# Mutating a nanobody against ribonuclease Z

The target was ribonuclease Z from Flavobacteriaceae, possibly a single domain of it.

Target sequence: MEIIKEESYYHLIPEVNNKMSPDESLANFMDSFKKNYANFKKINLILDFSNIINIDLNKILLFSPISEAHKSNNKSFVIVCSGIEFDQVPDEIVVVPTLKEAEDIIEIEDIERDLGI

Starting nanobody, numbered sequentially along the chain: EVQLVESGGGLVQAGDSLRLSCTASGRTVSTYPVAWFRQAPGKEREFVSVIFLKFGITDYADSVRGRFSISADSAKNTVYLQMNSLKPEDTAVYYCAVGDDRPLLFFREAEDYDHWGQGTQVTVSS

The two are predicted to dock like this:
């Protein structure tokens, strides 16, 4: 898992290579994410799966419980993913097609939190 | 008190089907993750499948994907594991387990679950 620390969020990226399947890449990411989550509790998060081919909705939904807890702790939790049926994504988990959209969501949510809305 | 009761194990032939049941009390299957694990003799307990209805989650170990199906009946507070195309390597004691309300990512590890049934034996002869 690559961690890019920005001013207002951490950008988390699965490691991919020619020797790992998409499922192995995601499993390694999930393992690393779990081990590091104590360091992420107070930070807005972007989980960027744009480099994982053929990720399905069932794999994304595995993050719904931690997403709910993270948002309950007043921080943003956004997944970047393409190639899924977005109309099938439950409203409780934020999934967007691009990093730019994820950044826009975090900016809006930070403003809303600062205003007490 | 949380209790889990498994049933439906037995002796079957390779290629047969079997359905396991897990009836819970003290926690609802609609709001808590419920998983099946199995343990063959001389092996460690391994993940089979999980259902977490609250979040619309179902997942399977690669060794059973496409052959096993997990489902729930919220009215009966019961989780089912439909096991099709059974193989001798599926022979194990099958355990039902329920998690608590902590936000867990990894529903695949035994440590994710705090209450366990006593297990039901599944034996698949060749």
């Amino acid at each position: 898992m690559e961690i890019i620390k920005e001013e207002s969020y951490y950008h988390l990226i699965p490691e991919v290579n020619n020797k790992m399947s998409p499922d192995e890449s995601l499993a390694n990411f999930m393992d690393s994410f779990k081990k590091n989550y104590a360091n992420f509790k107070k930070i807005n998060l972007i989980l960027d799966f744009s480099n994982i081919i053929n990720i399905d909705l069932n794999k994304i939904l595995l993050f719904s419980p931690i997403s709910e807890a993270h948002k309950s702790n007043n921080k943003s939790f956004v997944i970047v993913c393409s190639g899924i049926e977005f109309d099938q994504v439950p409203d409780e988990i934020v999934v967007v097609p691009t990093l730019k959209e994820a950044e826009d969501i975090i900016e809006i949510e930070d403003i809303e939190r600062d205003l007490g809305i | 008190e949380v209790q889990l009761v498994e049933s439906g194990g037995g002796l079957v032939q390779a290629g047969d089907s079997l359905r396991l049941s897990c009836t819970a009390s003290g926690r609802t299957v609609s709001t808590y993750p419920v998983a099946w694990f199995r343990q063959a003799p001389g092996k460690e307990r391994e993940f089979v499948s999980v259902i977490f209805l609250k979040f619309g989650i179902t997942d399977y170990a690669d060794s059973v994907r496409g052959r096993f199906s997990i489902s729930a009946d919220s009215a009966k507070n019961t989780v089912y594991l439909q096991m099709n195309s059974l193989k001798p390597e599926d022979t194990a004691v099958y355990y039902c387990a329920v998690g608590d309300d902590r936000p867990l990512l990894f529903f695949r590890e035994a440590e994710d679950y705090d209450h366990w049934g006593q297990g039901t034996q599944v034996t698949v002869s060749s």

All structures and binding effects described here were predicted by computation, and none is an experimental finding.

## The aromatic residues of CDR2 and CDR3

The first mutant changed Phe55 to Leu in the binder's CDR2, where the phenyl ring lay against target Ser64, Pro65 and Glu68. Predicted binding was greatly reduced relative to the starting design, which remained the template. The mutant could not be placed reliably on the target, suggesting that a branched aliphatic group was a poor substitute for a flat ring on this helix.

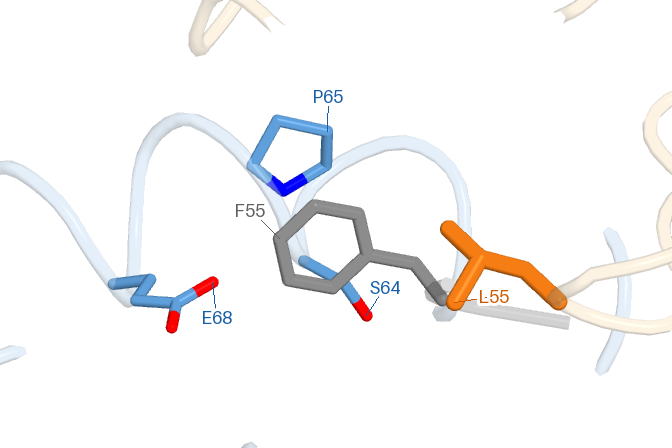
Phe55 to Leu beside target Ser64, Pro65 and Glu68, with the old side chain gray, the new one orange and target residues blue. These views use one predicted model apiece and draw its polar contacts as dashes; the text goes by what most predictions agree on, which may be fewer bonds.

In CDR3, the mutation Phe106 to Leu replaced a ring that touched target Met30 and Lys34. This reduced predicted binding. Leucine reached only Met30, while binder Leu105 gained contact with that methionine and lost target Ile66. The smaller side chain probably let the loop shift.

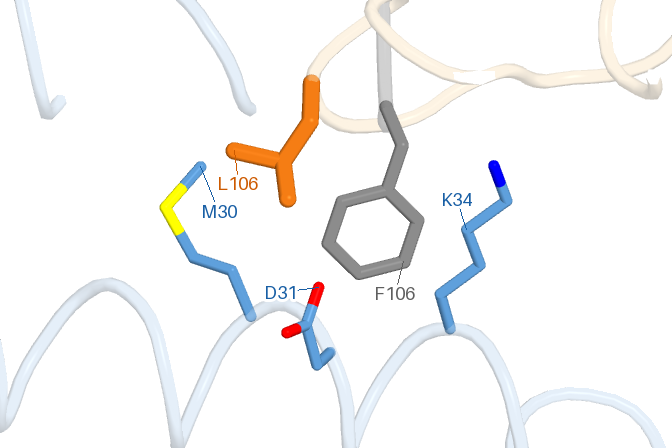
Phe106 to Leu, shown with target Met30, Asp31 and Lys34.

## The flank of CDR2

Binder Thr58, which had no lasting contact with the target, was mutated to Ile. Predicted binding was reduced, and threonine was kept. Isoleucine did not engage the target either, so the contacts offered no explanation.

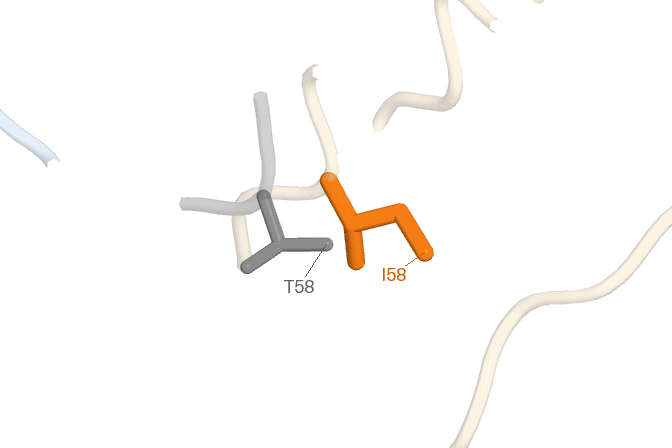
Thr58 to Ile, with no target residue near enough to be drawn.

## The hydrophobic stretch of CDR3

Mutating Leu105 to Tyr altered a binder residue that rested on target Phe33 and Ile66. The result was reduced predicted binding. Tyrosine found no stable partner, and binder Phe107 lost contact with target Pro65. The longer, hydroxyl-bearing ring may have been a poor fit for this nonpolar site.

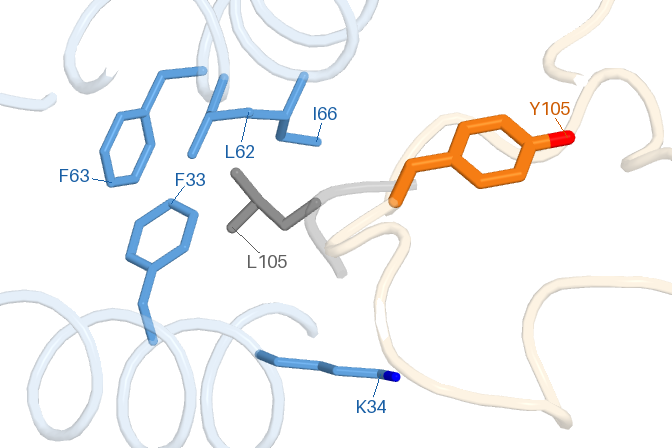
Leu105 to Tyr among target Phe33, Lys34, Leu62, Phe63 and Ile66.

Two residues along, Phe107 to Met removed a ring that lay on target Pro65. Predicted binding improved, and this mutant became the template. Methionine only grazed target Leu62, but a salt bridge appeared between binder Asp59 and target Lys59. The flexible side chain may have helped indirectly, by letting CDR2 settle differently.

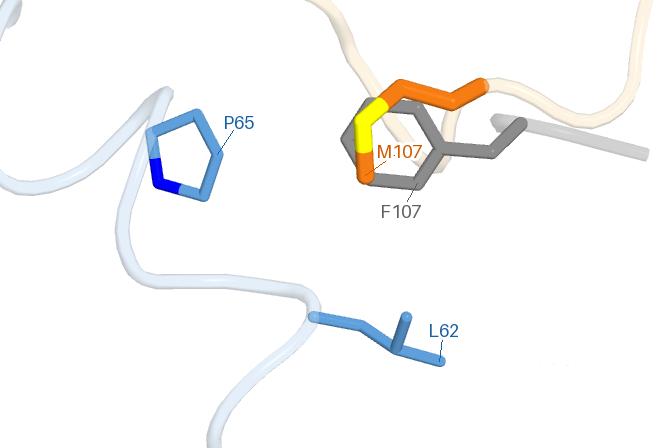
Phe107 to Met near target Leu62 and Pro65.

## The charged residue at the tip of CDR2

Binder Lys54, which formed a salt bridge with target Glu68, was changed to Asn. Predicted binding was sharply reduced, so lysine stayed. No dependable model of the complex emerged. Short, neutral asparagine presumably lacked the reach and charge that suited lysine to its place beside the glutamate.

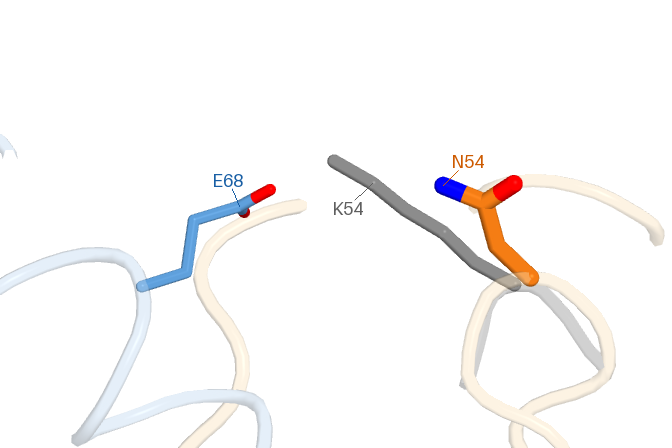
Lys54 to Asn beside target Glu68, with the mutant superimposed on the template's pose.

## The flanks of the CDR3 hydrophobic stretch

The mutation Pro103 to Ser replaced a binder residue that, in this template, touched target Ala69. Predicted binding was improved, and Ser103 was carried forward with Met107. Serine made no persistent contact itself, but binder Leu104 now lay against target Pro65 and Ile66, and binder Leu105 formed a backbone hydrogen bond to target Lys34. Target Lys59 lost both its salt bridge with binder Asp59 and its proximity to the like-charged binder Arg108. Removing proline's backbone constraint probably allowed the neighboring leucines to seat better.

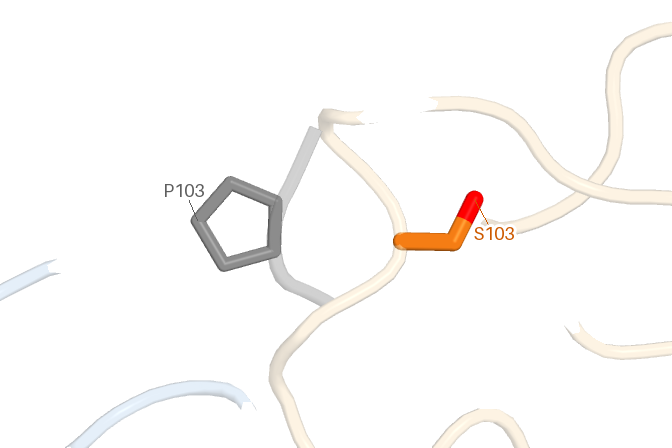
Pro103 to Ser, with the old binder laid onto the new pose and no target residue close enough to draw.

Binder Arg108, now without a regular target contact, was mutated to Tyr. A large reduction in predicted binding followed. Tyrosine brushed target Met30 and Leu62, while binder Ile57 lost target Leu61, and binder Leu105 lost both target Phe33 and its hydrogen bond to Lys34. Accommodating the ring apparently disturbed more useful contacts than it supplied.

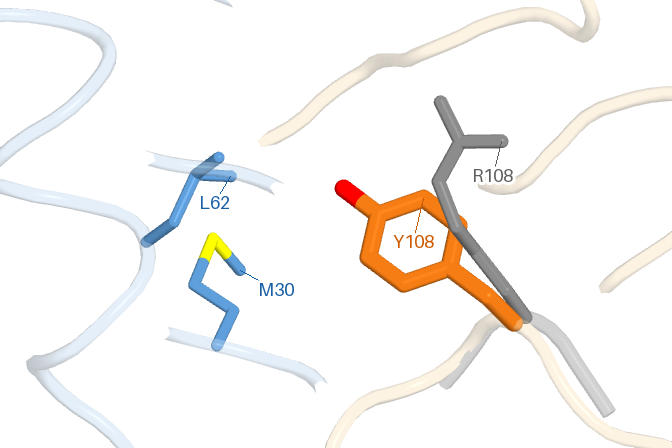
Arg108 to Tyr with target Met30 and Leu62.

## The surface around target Pro65

Phe55 to Ile exchanged the binder ring covering target Ser64, Pro65 and Glu68 for a beta-branched side chain. Predicted binding was greatly reduced. As with leucine, the bound arrangement was uncertain, which suggested that hydrophobicity alone was insufficient here.

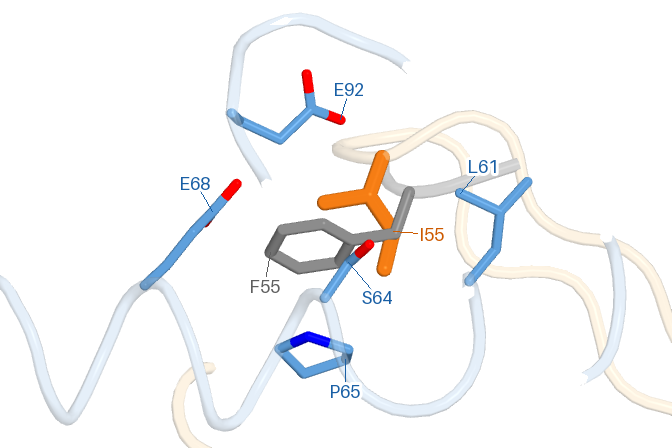
Phe55 to Ile, shown with target Leu61, Ser64, Pro65, Glu68 and Glu92.

A triple mutant combined Phe55 to Ser, Leu104 to Ala and Leu105 to Lys. In the template, Phe55 touched target Ser64, Pro65 and Glu68; Leu104 touched target Pro65 and Ile66; and Leu105 touched target Phe33, Lys34, Tyr37 and Ile66, besides making its backbone hydrogen bond. Together the mutations severely reduced predicted binding. The mutant had no reliable placement, plausibly because so much nonpolar surface was gone, but the effect could not be assigned to any one mutation.

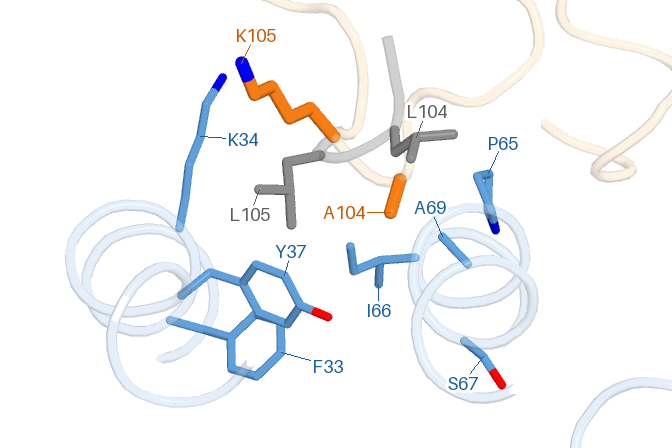
Leu104 to Ala and Leu105 to Lys, overlaid on the template's pose, with target residues including Phe33, Lys34, Tyr37, Pro65 and Ile66.

Binder Phe55, still lying across target Ser64, Pro65 and Glu68, was next changed to Val. Predicted binding fell far below that of the template. The complex could not be modelled with confidence, and valine was probably too short to span the helical turn that the ring had covered.

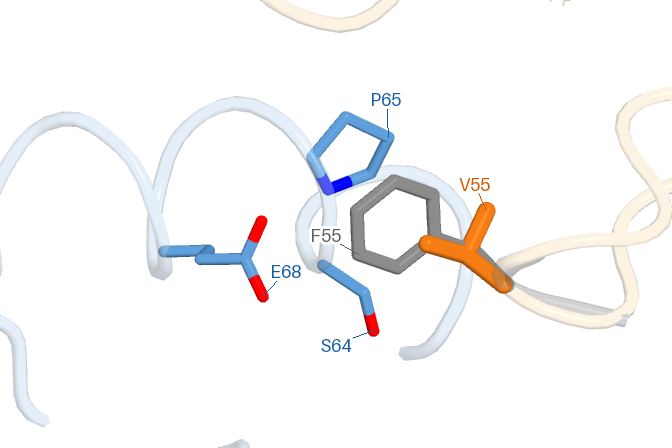
Phe55 to Val, superimposed on the template's pose, beside target Ser64, Pro65 and Glu68.

The mutation Phe55 to Trp enlarged the ring facing those same target residues. Predicted binding was essentially unchanged, and the template kept phenylalanine. Tryptophan preserved the ring's contacts and also reached target Glu92, but salt bridges from binder Lys54 to target Glu68 and from binder Glu109 to target Lys34 disappeared. Gains and losses may have cancelled. The result also implied that a missing salt bridge might not fully explain the effect of Lys54 to Asn.

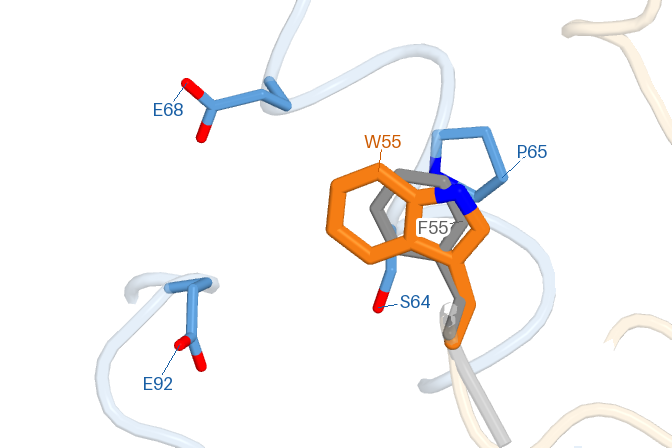
Phe55 to Trp with target Ser64, Pro65, Glu68 and Glu92.

## The site between the target helices

Binder Phe106 was mutated to Tyr. In this template its ring sat between two target helices, touching Met30, Phe33 and Lys34 on one and Leu62 and Phe63 on the other. The added hydroxyl greatly reduced predicted binding. Tyrosine lay instead against target Ala27, Met30 and Asp31. Binder Leu105 traded target Tyr37 and Ile66 for Phe63, and binder Glu109 lost its salt bridge. The cost of burying a polar group probably drove the ring out of its site.

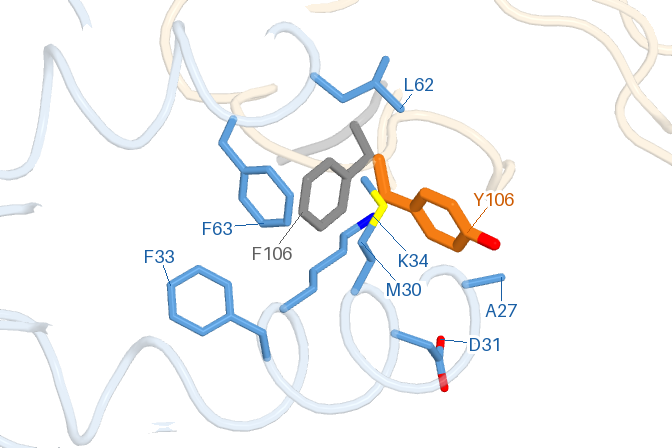
Phe106 to Tyr among target Ala27, Met30, Asp31, Phe33, Lys34, Leu62 and Phe63.

Phe106 to Val shortened the side chain that bridged the two helices. Predicted binding was much reduced. Valine scarcely reached target Met30, and the binder rearranged: Leu104 gained a backbone hydrogen bond with target Ile66 but left Pro65, Leu105 gained target Phe63 but lost its hydrogen bond, Met107 met target Met30, and Lys54 lost its salt bridge. Taken with the leucine and tyrosine mutants, this suggested a need for a large, wholly nonpolar side chain.

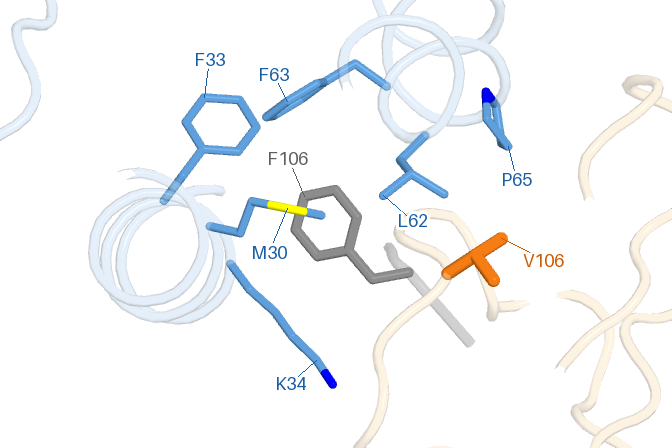
Phe106 to Val with target Met30, Phe33, Lys34, Leu62, Phe63 and Pro65.

## The loop tips and their surroundings

Changing binder Phe55 to Asn put a small amide in place of the ring on target Ser64, Pro65 and Glu68. The mutant showed a steep reduction in predicted binding. It had no well-defined position on the target, and hydrogen-bonding capacity seemingly could not replace an aromatic face against proline.

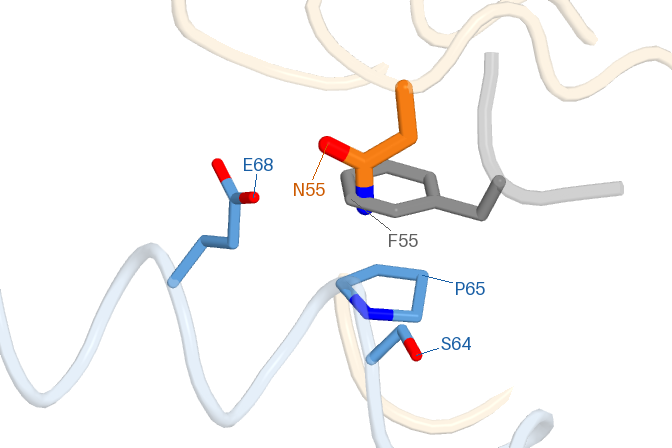
Phe55 to Asn near target Ser64, Pro65 and Glu68.

Binder Leu105, which nestled among target Phe33, Lys34, Tyr37 and Ile66 and made a backbone hydrogen bond to Lys34, was mutated to Asp. Predicted binding was heavily reduced. No trustworthy bound structure was obtained. Despite the nearby lysine, stripping water from a carboxylate in such nonpolar surroundings was probably too costly.

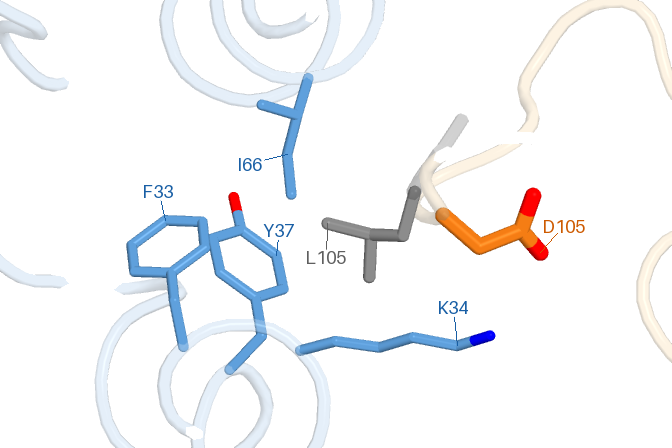
Leu105 to Asp with target Phe33, Lys34, Tyr37 and Ile66.

Another mutant combined Val34 to Met in CDR1, Phe55 to Tyr in CDR2 and Glu109 to Asp in CDR3. Binder Val34 had no consistent target contact, Phe55 lay on target Ser64, Pro65 and Glu68, and Glu109 formed a salt bridge with target Lys34. Predicted binding improved, and all three mutations were kept. Met34 remained out of contact, Asp109 preserved the salt bridge, and Tyr55 retained the ring's contacts while adding a hydrogen bond to target Glu68. That bond was a plausible contributor, although none of the three mutations was tested alone.

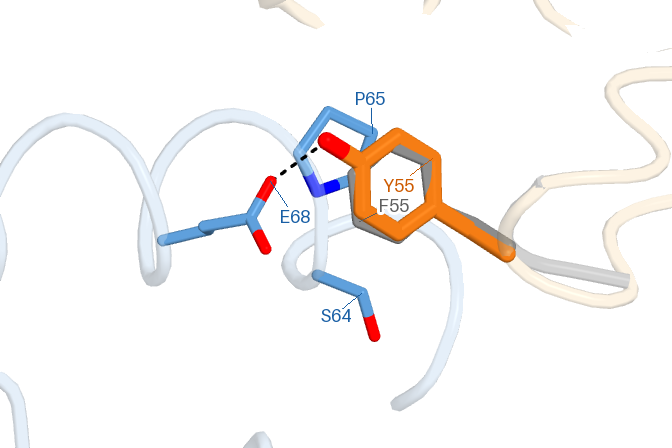
Phe55 to Tyr beside target Ser64, Pro65 and Glu68.

## The whole interface

That mutant was the best design overall, with predicted binding greatly improved over the start. It carried Val34 to Met, Phe55 to Tyr, Pro103 to Ser, Phe107 to Met and Glu109 to Asp.

Final nanobody: EVQLVESGGGLVQAGDSLRLSCTASGRTVSTYPMAWFRQAPGKEREFVSVIFLKYGITDYADSVRGRFSISADSAKNTVYLQMNSLKPEDTAVYYCAVGDDRSLLFMRDAEDYDHWGQGTQVTVSS

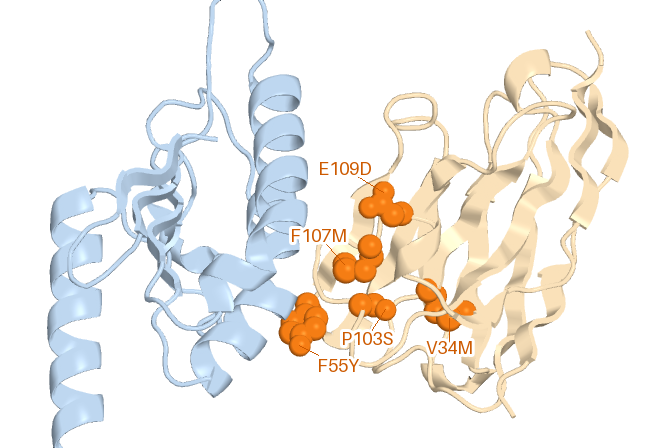
The final complex, with the target pale blue, the binder pale orange and side chains that differ from the start as orange spheres.

The predictions favored a binder that covered the nonpolar faces of two target helices. In CDR3, this meant leucine at 104 against target Pro65 and Ile66, leucine at 105 against target Phe33, Tyr37 and Ile66, and phenylalanine at 106 between the helices. Serine at 103 and methionine at 107 were preferred on either side, although they made little contact themselves. In CDR2, the predictions favored an aromatic ring at 55, which joined binder Phe52 and Ile57 around target Pro65; tyrosine there could also hydrogen-bond to target Glu68. Complementary charges bordered this core, with binder Lys54 facing target Glu68 and binder Asp109 and Asp112 facing target Lys34.

The predictions disfavored nonaromatic residues at binder position 55, tyrosine or aspartate at 105, and a smaller side chain or an added hydroxyl at 106. Asparagine at 54, isoleucine at 58 and tyrosine at 108 were also unfavorable, the last two a reminder that a position without direct contacts was not necessarily free to change.